Q: What surface of the target does this binder cover? The target is SsrA-binding protein from Mycoplasmatota, and the binder is a nanobody.

Target sequence: MSKVIVKNKFAKSDYEIASTYICGISLLGWEVKSIRAGNVKLTNAFCSISNKNELWLNNANVSQYMLVKCEPYRSRKLLMHKKEILRLKNELDRNALTLIPLSIFWSKNKIKVEIASVKHLKKYDKRQKIKKEEQNKIIKKIIY

Starting nanobody: EVQLVESGGGLVQAGGSLRLSCVASGITISNNLLAWYRQPPGNERDWVATIWKKQLHYADSVKGRFTVSRDNAKNTLYLQMNSLEPEDTATYYCWDQESKIWGQGTLVTVSS

A model of the two together, with the target as the first chain:
């Protein structure tokens, strides 16, 4: 049984999910301890594929003591079969998709990352929501 | 030899704008993940912005004020910084994921 450690709280509201993938993650020993304690954030985290076809998790914050030499935002290699990485790379390029983490979770005493290829289609819908909120502000000022 | 050279830093008044450049030599950056970081005086290096392909990502502290871009013909990464605040004072570094190379940095000082 898996247990979610952290979710990317804006993933559902900002994106339409095209595909999802489960990856391992290469971690330093202190990072494992911090993630077990829930000291991890995915705010503004994103994924990329290097020219060497390596899958990376970028800007995930794994926090620890301020006095310890650490890199909380260090890019961390995600572990997925090379065939699957190449397939994902082609999907991203063909469909102009963005790659983001959805969650970090426990599975059989291993830390796993769920990632997704997503579309920014909600950008137009978000603009319409902002316009509606501005109209509501104007109405409030008139009534008040 | 792979080098990243930042420029465009300087002293600017709060509310002002600066455009930083990072010129790459020895590698082609057109498909690379490139990032801007900054190190405020006496503090650790913080992530600012990243560009990879058509994807742009920003730290919350700079969203809406900073814009990262790339000119592939000039092999150059840019950071347009608007509405600068004193807390934006830092040495700004560019970083290339493929080579793992940092630039030497360019100092930005924002005065009140």
């Amino acid at each position: 049984m898996s247990k979610v450690i952290v979710k990317n709280k804006f993933a559902k509201s900002d994106y339409e999910i095209a595909s999802t993938y489960i990856c391992g993650i290469s971690l330093l020993g202190w990072e494992v301890k911090s993630i077990r304690a829930g000291n991890v954030k995915l705010t503004n985290a994103f994924c990329s594929i290097s020219n060497k076809n390596e899958l990376w998790l970028n800007n995930a914050n794994v926090s620890q003591y301020m006095l310890v030499k650490c890199e909380p935002y260090r890019s961390r290699k995600l572990l997925m079969h090379k065939k699957e990485i190449l397939r994902l790379k082609n999907e991203l390029d063909r469909n102009a998709l963005t790659l983001i983490p959805l969650s970090i979770f426990w599975s059989k005493n291993k830390i796993k990352v769920e990632i997704a290829s997503v579309k920014h289609l909600k950008k137009y819908d978000k603009r319409q929501k902002i316009k509606k909120e501005e109209q509501n502000k104007i109405i409030k000022k008139i009534i008040y | 030899e792979v080098q990243l050279v930042e420029s465009g830093g300087g002293l600017v008044q709060a509310g002002g704008s600066l455009r930083l450049s990072c010129v790459a030599s020895g590698i082609t950056i057109s498909n690379n993940l490139l990032a801007w970081y900054r190190q405020p005086p006496g503090n650790e290096r913080d992530w600012v912005a990243t560009i990879w392909k058509k994807q742009l990502h920003y730290a919350d502290s700079v969203k809406g004020r900073f814009t990262v871009s790339r000119d592939n013909a000039k092999n150059t990464l840019y950071l347009q910084m608007n509405s600068l605040e004193p807390e934006d004072t830092a040495t700004y570094y560019c970083w290339d994921q493929e080579s793992k190379i940092w630039g030497q940095g360019t100092l930005v000082t924002v005065s009140s």

A: It covers strands bearing the target's Phe46, Ser48 and Thr98, loops bearing Asn44 and Asn51, and a helix bearing Lys89 and Asp93. Numbering runs sequentially along each chain and follows no antibody scheme. All structures and outcomes here are computed, not measured.

Q: The binder's Asn31 in CDR1 and Tyr58 in CDR2 only graze target Asn51 and Asn44, respectively. Is it correct that arginine in place of Asn31, with methionine in place of Tyr58, outperforms the starting baseline?

A: No, it is predicted to underperform. Both new residues remain peripheral. Binder Gln97 gains a hydrogen bond to target Ser48, but framework Asp60 and Lys63 lose theirs to target Asn44, which may explain the decline.

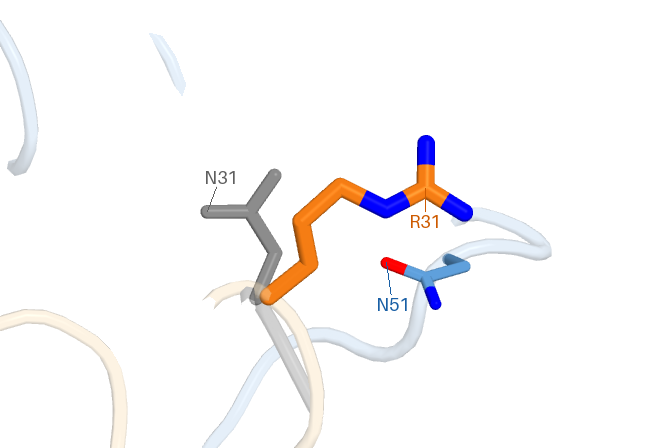
Arginine in place of Asn31 near target Asn51, with the old side chain gray, the new one orange and target residues blue. Throughout, dashed lines are the polar contacts of just the one model drawn; the description keeps to bonds found in a majority of the models.

Q: Binder Leu33 brushes target Phe46, Ser48 and Asn58. Would you keep proline in place of Leu33 or drop it?

A: Drop it; predicted binding suffers. Proline rests against target Ser48, but its constrained backbone may suit CDR1 poorly.

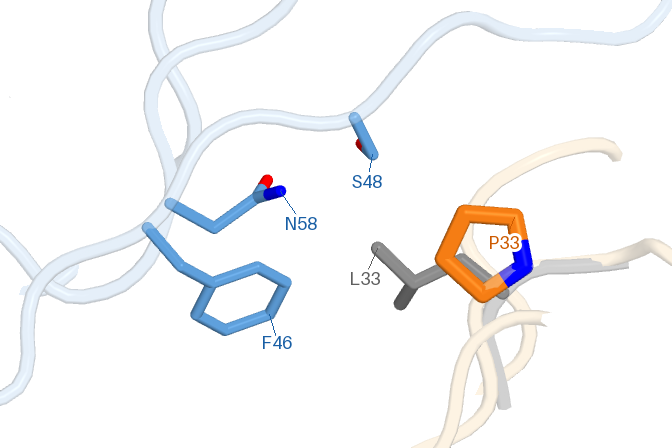
Proline in place of Leu33, with target Phe46, Ser48 and Asn58.

Q: Binder Gln55 hydrogen-bonds to the target's Leu97 backbone and touches its Thr98. Glu98 in CDR3 lies against target Ser50 and Asn51, bonding to the latter's backbone. Does lysine in place of Gln55, with alanine in place of Glu98, improve or worsen binding?

A: It greatly worsens predicted binding. No reliable arrangement of the complex emerges, so contacts cannot tell which change is responsible.

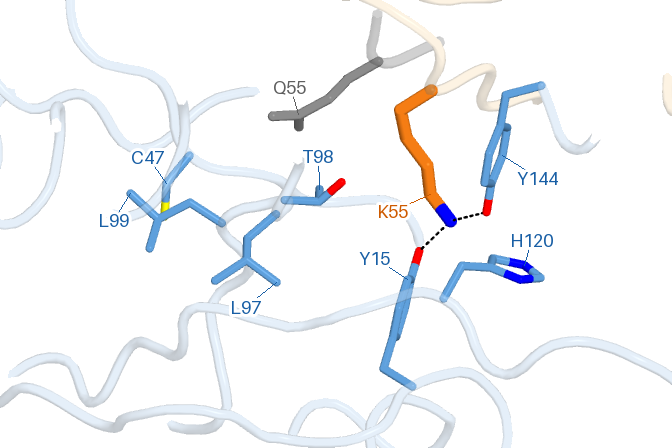
Lysine in place of Gln55, with target residues including Leu97 and Thr98.

Q: Does asparagine in place of Gln55 alone, at that same contact with target Leu97 and Thr98, outperform the baseline?

A: No, it is predicted to fall far short, and the binder's placement is uncertain. The shorter amide might fail to reach glutamine's backbone partner.

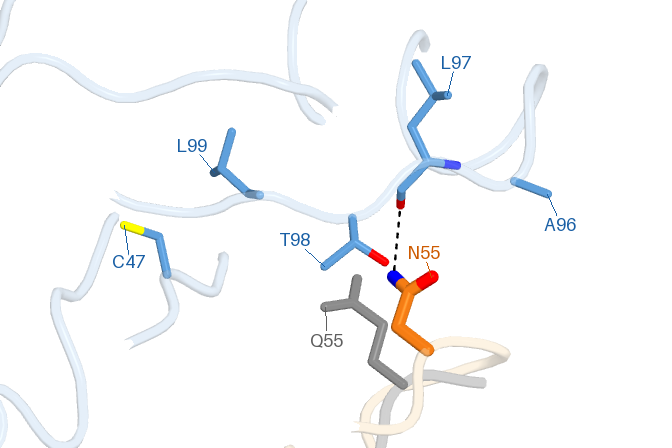
Asparagine in place of Gln55, with target residues including Ala96, Leu97 and Thr98.

Q: Binder Asn32 hydrogen-bonds to target Asn51, while Leu33 skims the target's strands. Would you keep serine in place of Asn32 together with arginine in place of Leu33?

A: Drop the pair; computed binding suffers. With no dependable model of the complex, the cause stays unresolved.

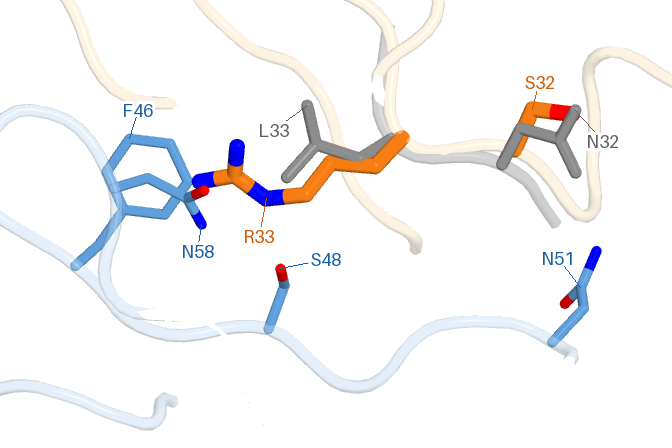
Serine in place of Asn32 and arginine in place of Leu33, overlaid on the earlier pose with target Phe46, Ser48, Asn51 and Asn58.

Q: In CDR2, Lys53 forms a salt bridge with target Asp93, and Gln55 meets target Leu97 and Thr98. Does arginine in place of Lys53, with serine in place of Gln55, help or hurt?

A: It improves predicted binding, and the pair enters the baseline. Arginine retains the salt bridge and lies against target Lys89, despite their like charges. Serine hydrogen-bonds to target Thr98. Either new contact could contribute, so neither change earns sole credit.

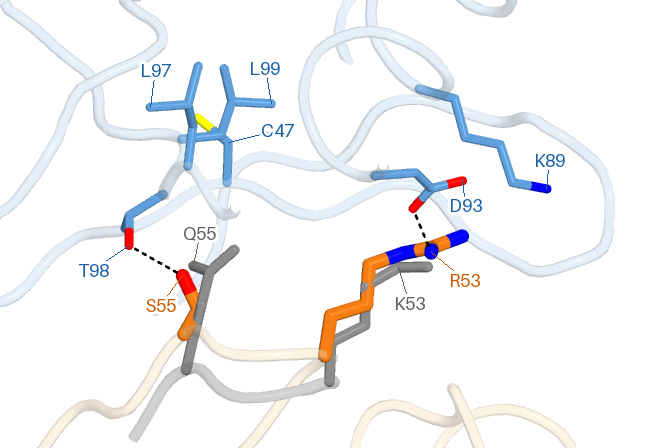
Arginine in place of Lys53 and serine in place of Gln55, with target residues including Lys89, Asp93 and Thr98.

Q: His57 in CDR2 sits against target Phe46. Is it fair to say that phenylalanine in place of His57 beats the baseline?

A: Yes, it is predicted to, and it carries forward. Phenylalanine touches both Phe46 and Thr98 on the target. A nonpolar ring probably fits well between that aromatic side chain and threonine's methyl group.

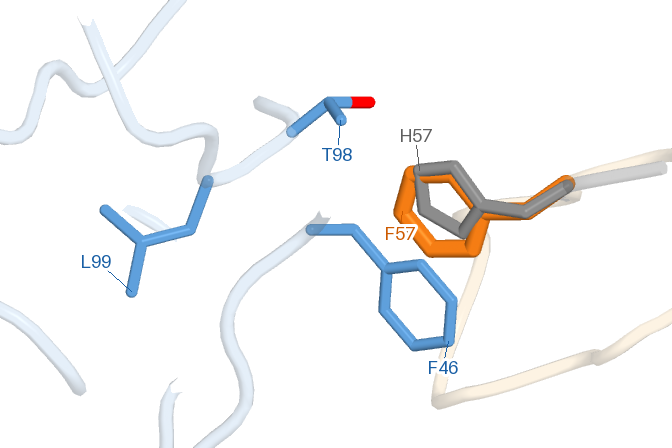
Phenylalanine in place of His57, with target Phe46, Thr98 and Leu99.

Q: Binder Ser55 now nestles against target Thr98 and hydrogen-bonds to it. Would you keep tyrosine in place of Ser55?

A: Drop it; modelled binding suffers greatly. Tyrosine touches target Leu97 and Thr98 and bonds to the Leu97 backbone. Although contacts also appear elsewhere, binder Trp47 leaves target Phe46, binder Phe57 leaves Thr98, and binder Trp52 loses a hydrogen bond to the target's Ile49 backbone. The bulky ring may dislodge its aromatic neighbours.

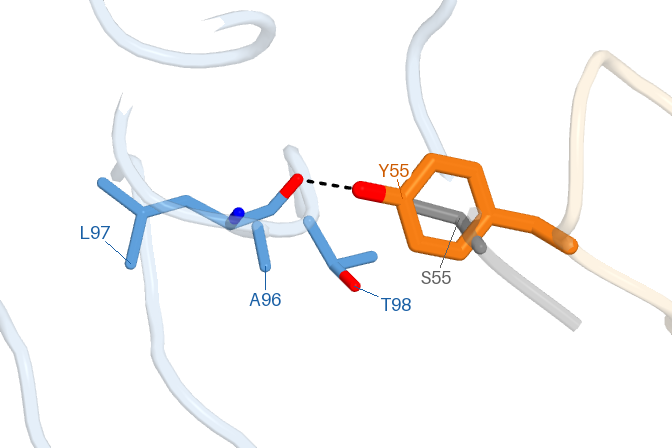
Tyrosine in place of Ser55, with target Ala96, Leu97 and Thr98.

Q: Binder Asn31 has only a glancing contact with target Asn51. Does glycine in place of Asn31 improve or worsen binding?

A: Neither; the prediction looks neutral, and the baseline keeps asparagine. Glycine makes equally little contact, suggesting that asparagine's side chain contributes little here.

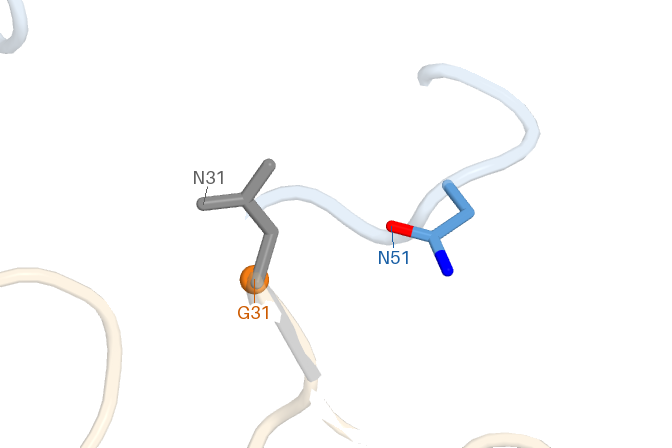
Glycine in place of Asn31, beside target Asn51.

Q: Thr50 in CDR2 leans on target Phe46. Does serine in place of Thr50 outperform the baseline?

A: Yes, it is expected to bind better and joins the baseline. Serine still touches Phe46, binder Leu33 now settles against that ring too, and binder Glu98 regains contact with target Ser50. Removing a methyl group may let the surfaces fit more closely.

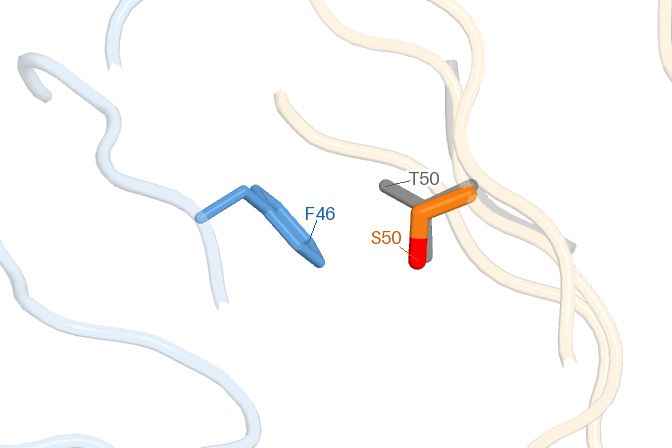
Serine in place of Thr50, beside target Phe46.

Q: With binder Leu33 now against target Phe46, would you keep or drop isoleucine in place of Leu33?

A: Drop it; predicted binding falls sharply. Isoleucine touches target Phe46 and Ser48, and binder Gln97 gains a hydrogen bond to target Ser75. These contacts don't explain the loss, though branching next to the backbone might strain the loop.

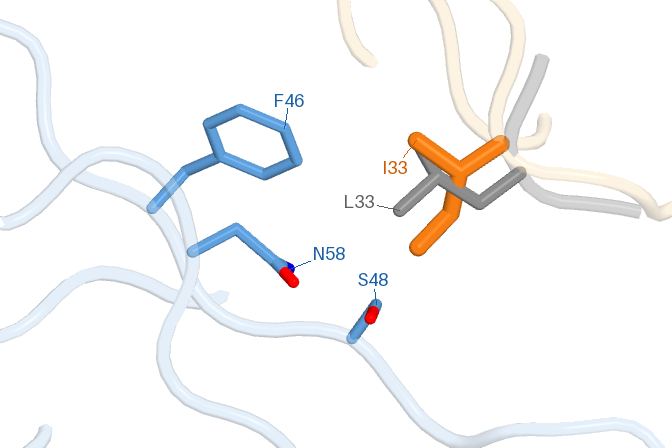
Isoleucine in place of Leu33, with target Phe46, Ser48 and Asn58.

Q: Binder Leu33 meets target Phe46, and binder Arg53 meets target Lys89 and Asp93. Does aspartate in place of Leu33, with lysine in place of Arg53, strengthen or weaken binding?

A: It weakens computed binding greatly. Aspartate touches target Phe46 and Ser48 and hydrogen-bonds to Ser48 and Asn58. Lysine keeps the salt bridge but leaves Lys89. Binder Gln97 bonds to target Ser75, while binder Glu98 leaves target Ser50. Burying a charge beside Phe46 may cost more than the new bonds repay, though the two changes aren't separated.

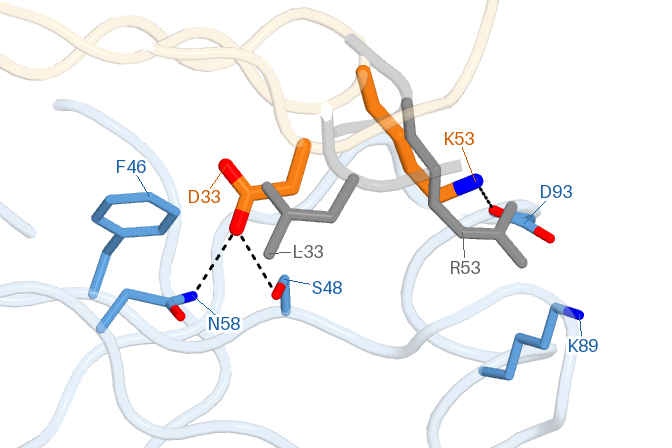
Aspartate in place of Leu33 and lysine in place of Arg53, with target Phe46, Ser48, Asn58, Lys89 and Asp93.

Q: Binder Arg53 pairs with Asp93 and lies along Lys89 on the target's helix. Is it correct that tyrosine in place of Arg53 does better?

A: No, it is predicted to do worse. Tyrosine touches both residues but cannot form the salt bridge, which suggests that positive charge matters here.

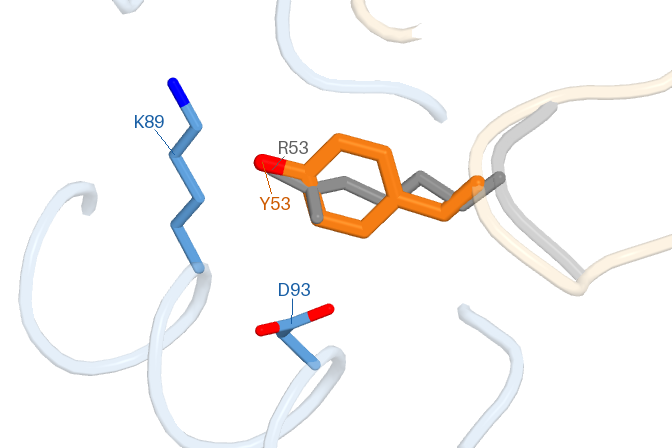
Tyrosine in place of Arg53, with target Lys89 and Asp93.

Q: In CDR2, Ser50 contacts target Phe46, and Leu56 just reaches target His120. Would you keep isoleucine in place of Ser50 along with valine in place of Leu56?

A: Drop them; predicted binding is far poorer, with no trustworthy placement of the binder. Crowding at Phe46 would fit serine's advantage over threonine, but valine may share the blame.

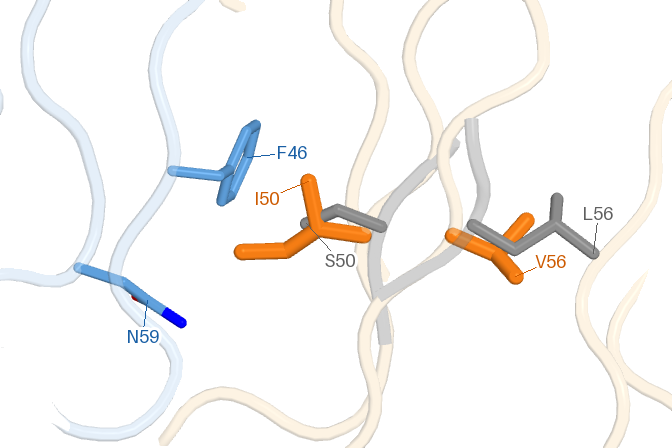
Isoleucine in place of Ser50 and valine in place of Leu56, with target Phe46 and Asn59.

Q: Binder Phe57 spans target Phe46 and Thr98. Can you tell me whether serine in place of Phe57 improves or worsens binding?

A: It worsens modelled binding by a wide margin. Serine still touches Phe46 and bonds to the target's Asn44 backbone, but misses Thr98. Binder Trp52 and Asp60 lose their hydrogen bonds, and binder Arg53 no longer rests on target Lys89. The ring probably supports the surrounding interface.

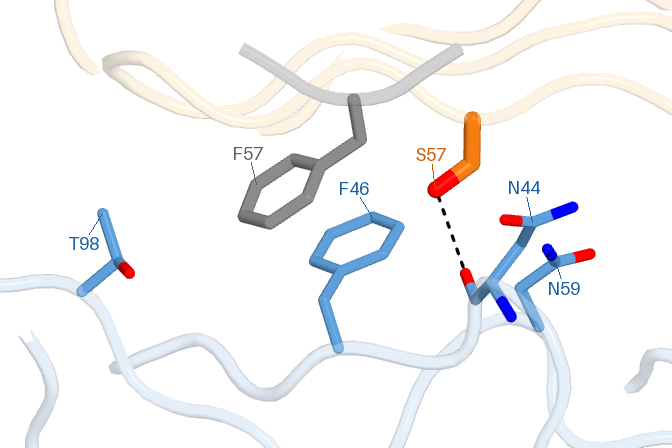
Serine in place of Phe57, with target Asn44, Phe46, Asn59 and Thr98.

Q: Binder Glu98 touches target Ser50 and Asn51 and bonds to the Asn51 backbone. Does glutamine in place of Glu98 outperform the baseline?

A: No, it underperforms in the prediction. The binder shifts, and glutamine retains only the packing against Asn51. A carboxylate may be the better partner for that backbone.

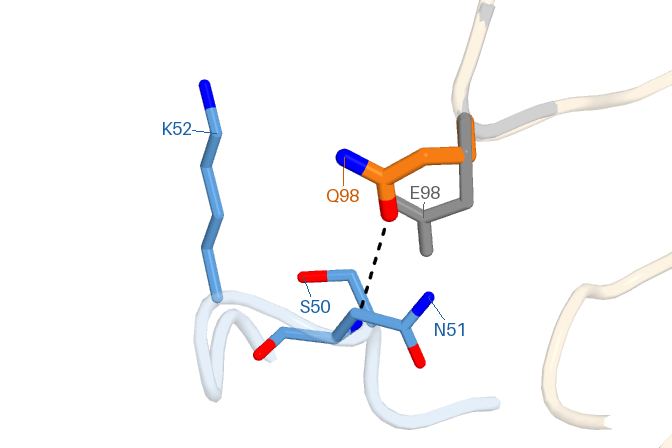
Glutamine in place of Glu98, with the old binder overlaid on the new pose beside target Ser50, Asn51 and Lys52.

Q: Returning to the binder's ring against target Phe46 and Thr98, would you keep tryptophan in place of Phe57?

A: Drop it; expected binding suffers. Tryptophan holds Phe46 but loses Thr98, while binder Arg53 and Ser55 lose their packing against target Lys89 and Thr98, respectively. The double ring seems too large for this space.

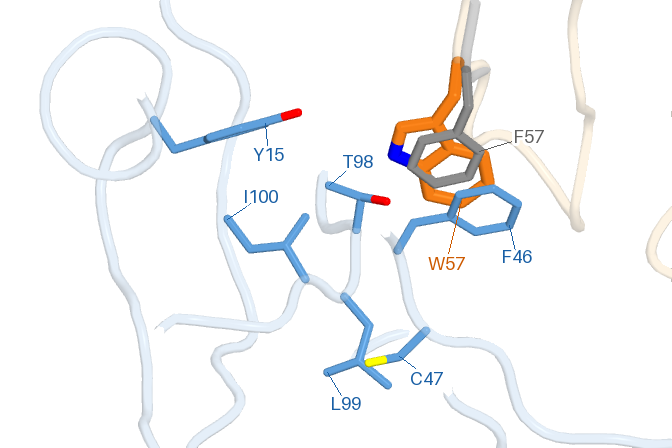
Tryptophan in place of Phe57, with target residues including Phe46 and Thr98.

Q: At the binder's contact with target Ser50 and Asn51, does leucine in place of Glu98 improve or worsen binding?

A: It makes predicted binding much worse. Leucine only skims target Asn51 and Lys52, and its side chain cannot hydrogen-bond. New bonds from binder Gln97 to target Asn58 and Ser75 apparently fail to compensate.

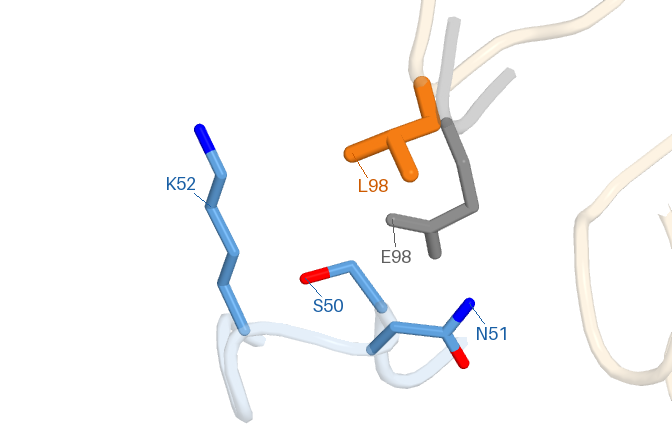
Leucine in place of Glu98, with target Ser50, Asn51 and Lys52.

Q: Which design is best overall?

A: It is the baseline with serine in place of Thr50, arginine in place of Lys53, serine in place of Gln55 and phenylalanine in place of His57. It is predicted to bind far better than the start, with a confidently modelled interface.

Final sequence: EVQLVESGGGLVQAGGSLRLSCVASGITISNNLLAWYRQPPGNERDWVASIWRKSLFYADSVKGRFTVSRDNAKNTLYLQMNSLEPEDTATYYCWDQESKIWGQGTLVTVSS

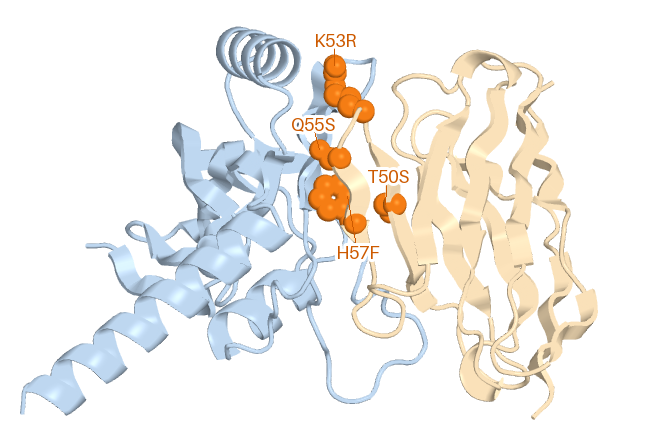
The final complex, with the target pale blue, the binder pale orange and side chains that differ from the start as orange spheres.

Q: What does this target want from a binder?

A: The predictions favor a close fit around target Phe46, supplied by binder Leu33, a small serine at 50 and a phenylalanine-sized ring at 57. Around that core, they favor polar partners: binder Glu98 for the target's Asn51 backbone and, as a pair, binder Arg53 and Ser55 for target Asp93 and Thr98.

Other modelled contacts are never varied alone. Binder Trp52 covers target Ser48, Ile49 and Leu92, and binder Trp47 covers target Asn44 and Asn59. Hydrogen bonds join binder Asn32 to target Asn51, and binder Asp60 and Lys63 to target Asn44.

On the binder, the predictions argue against proline or isoleucine at 33, tyrosine at 53, asparagine or tyrosine at 55, serine or tryptophan at 57, and giving up the carboxylate at 98. They favor side chains that preserve their neighbours' fit over those that add a hydrogen bond at its expense.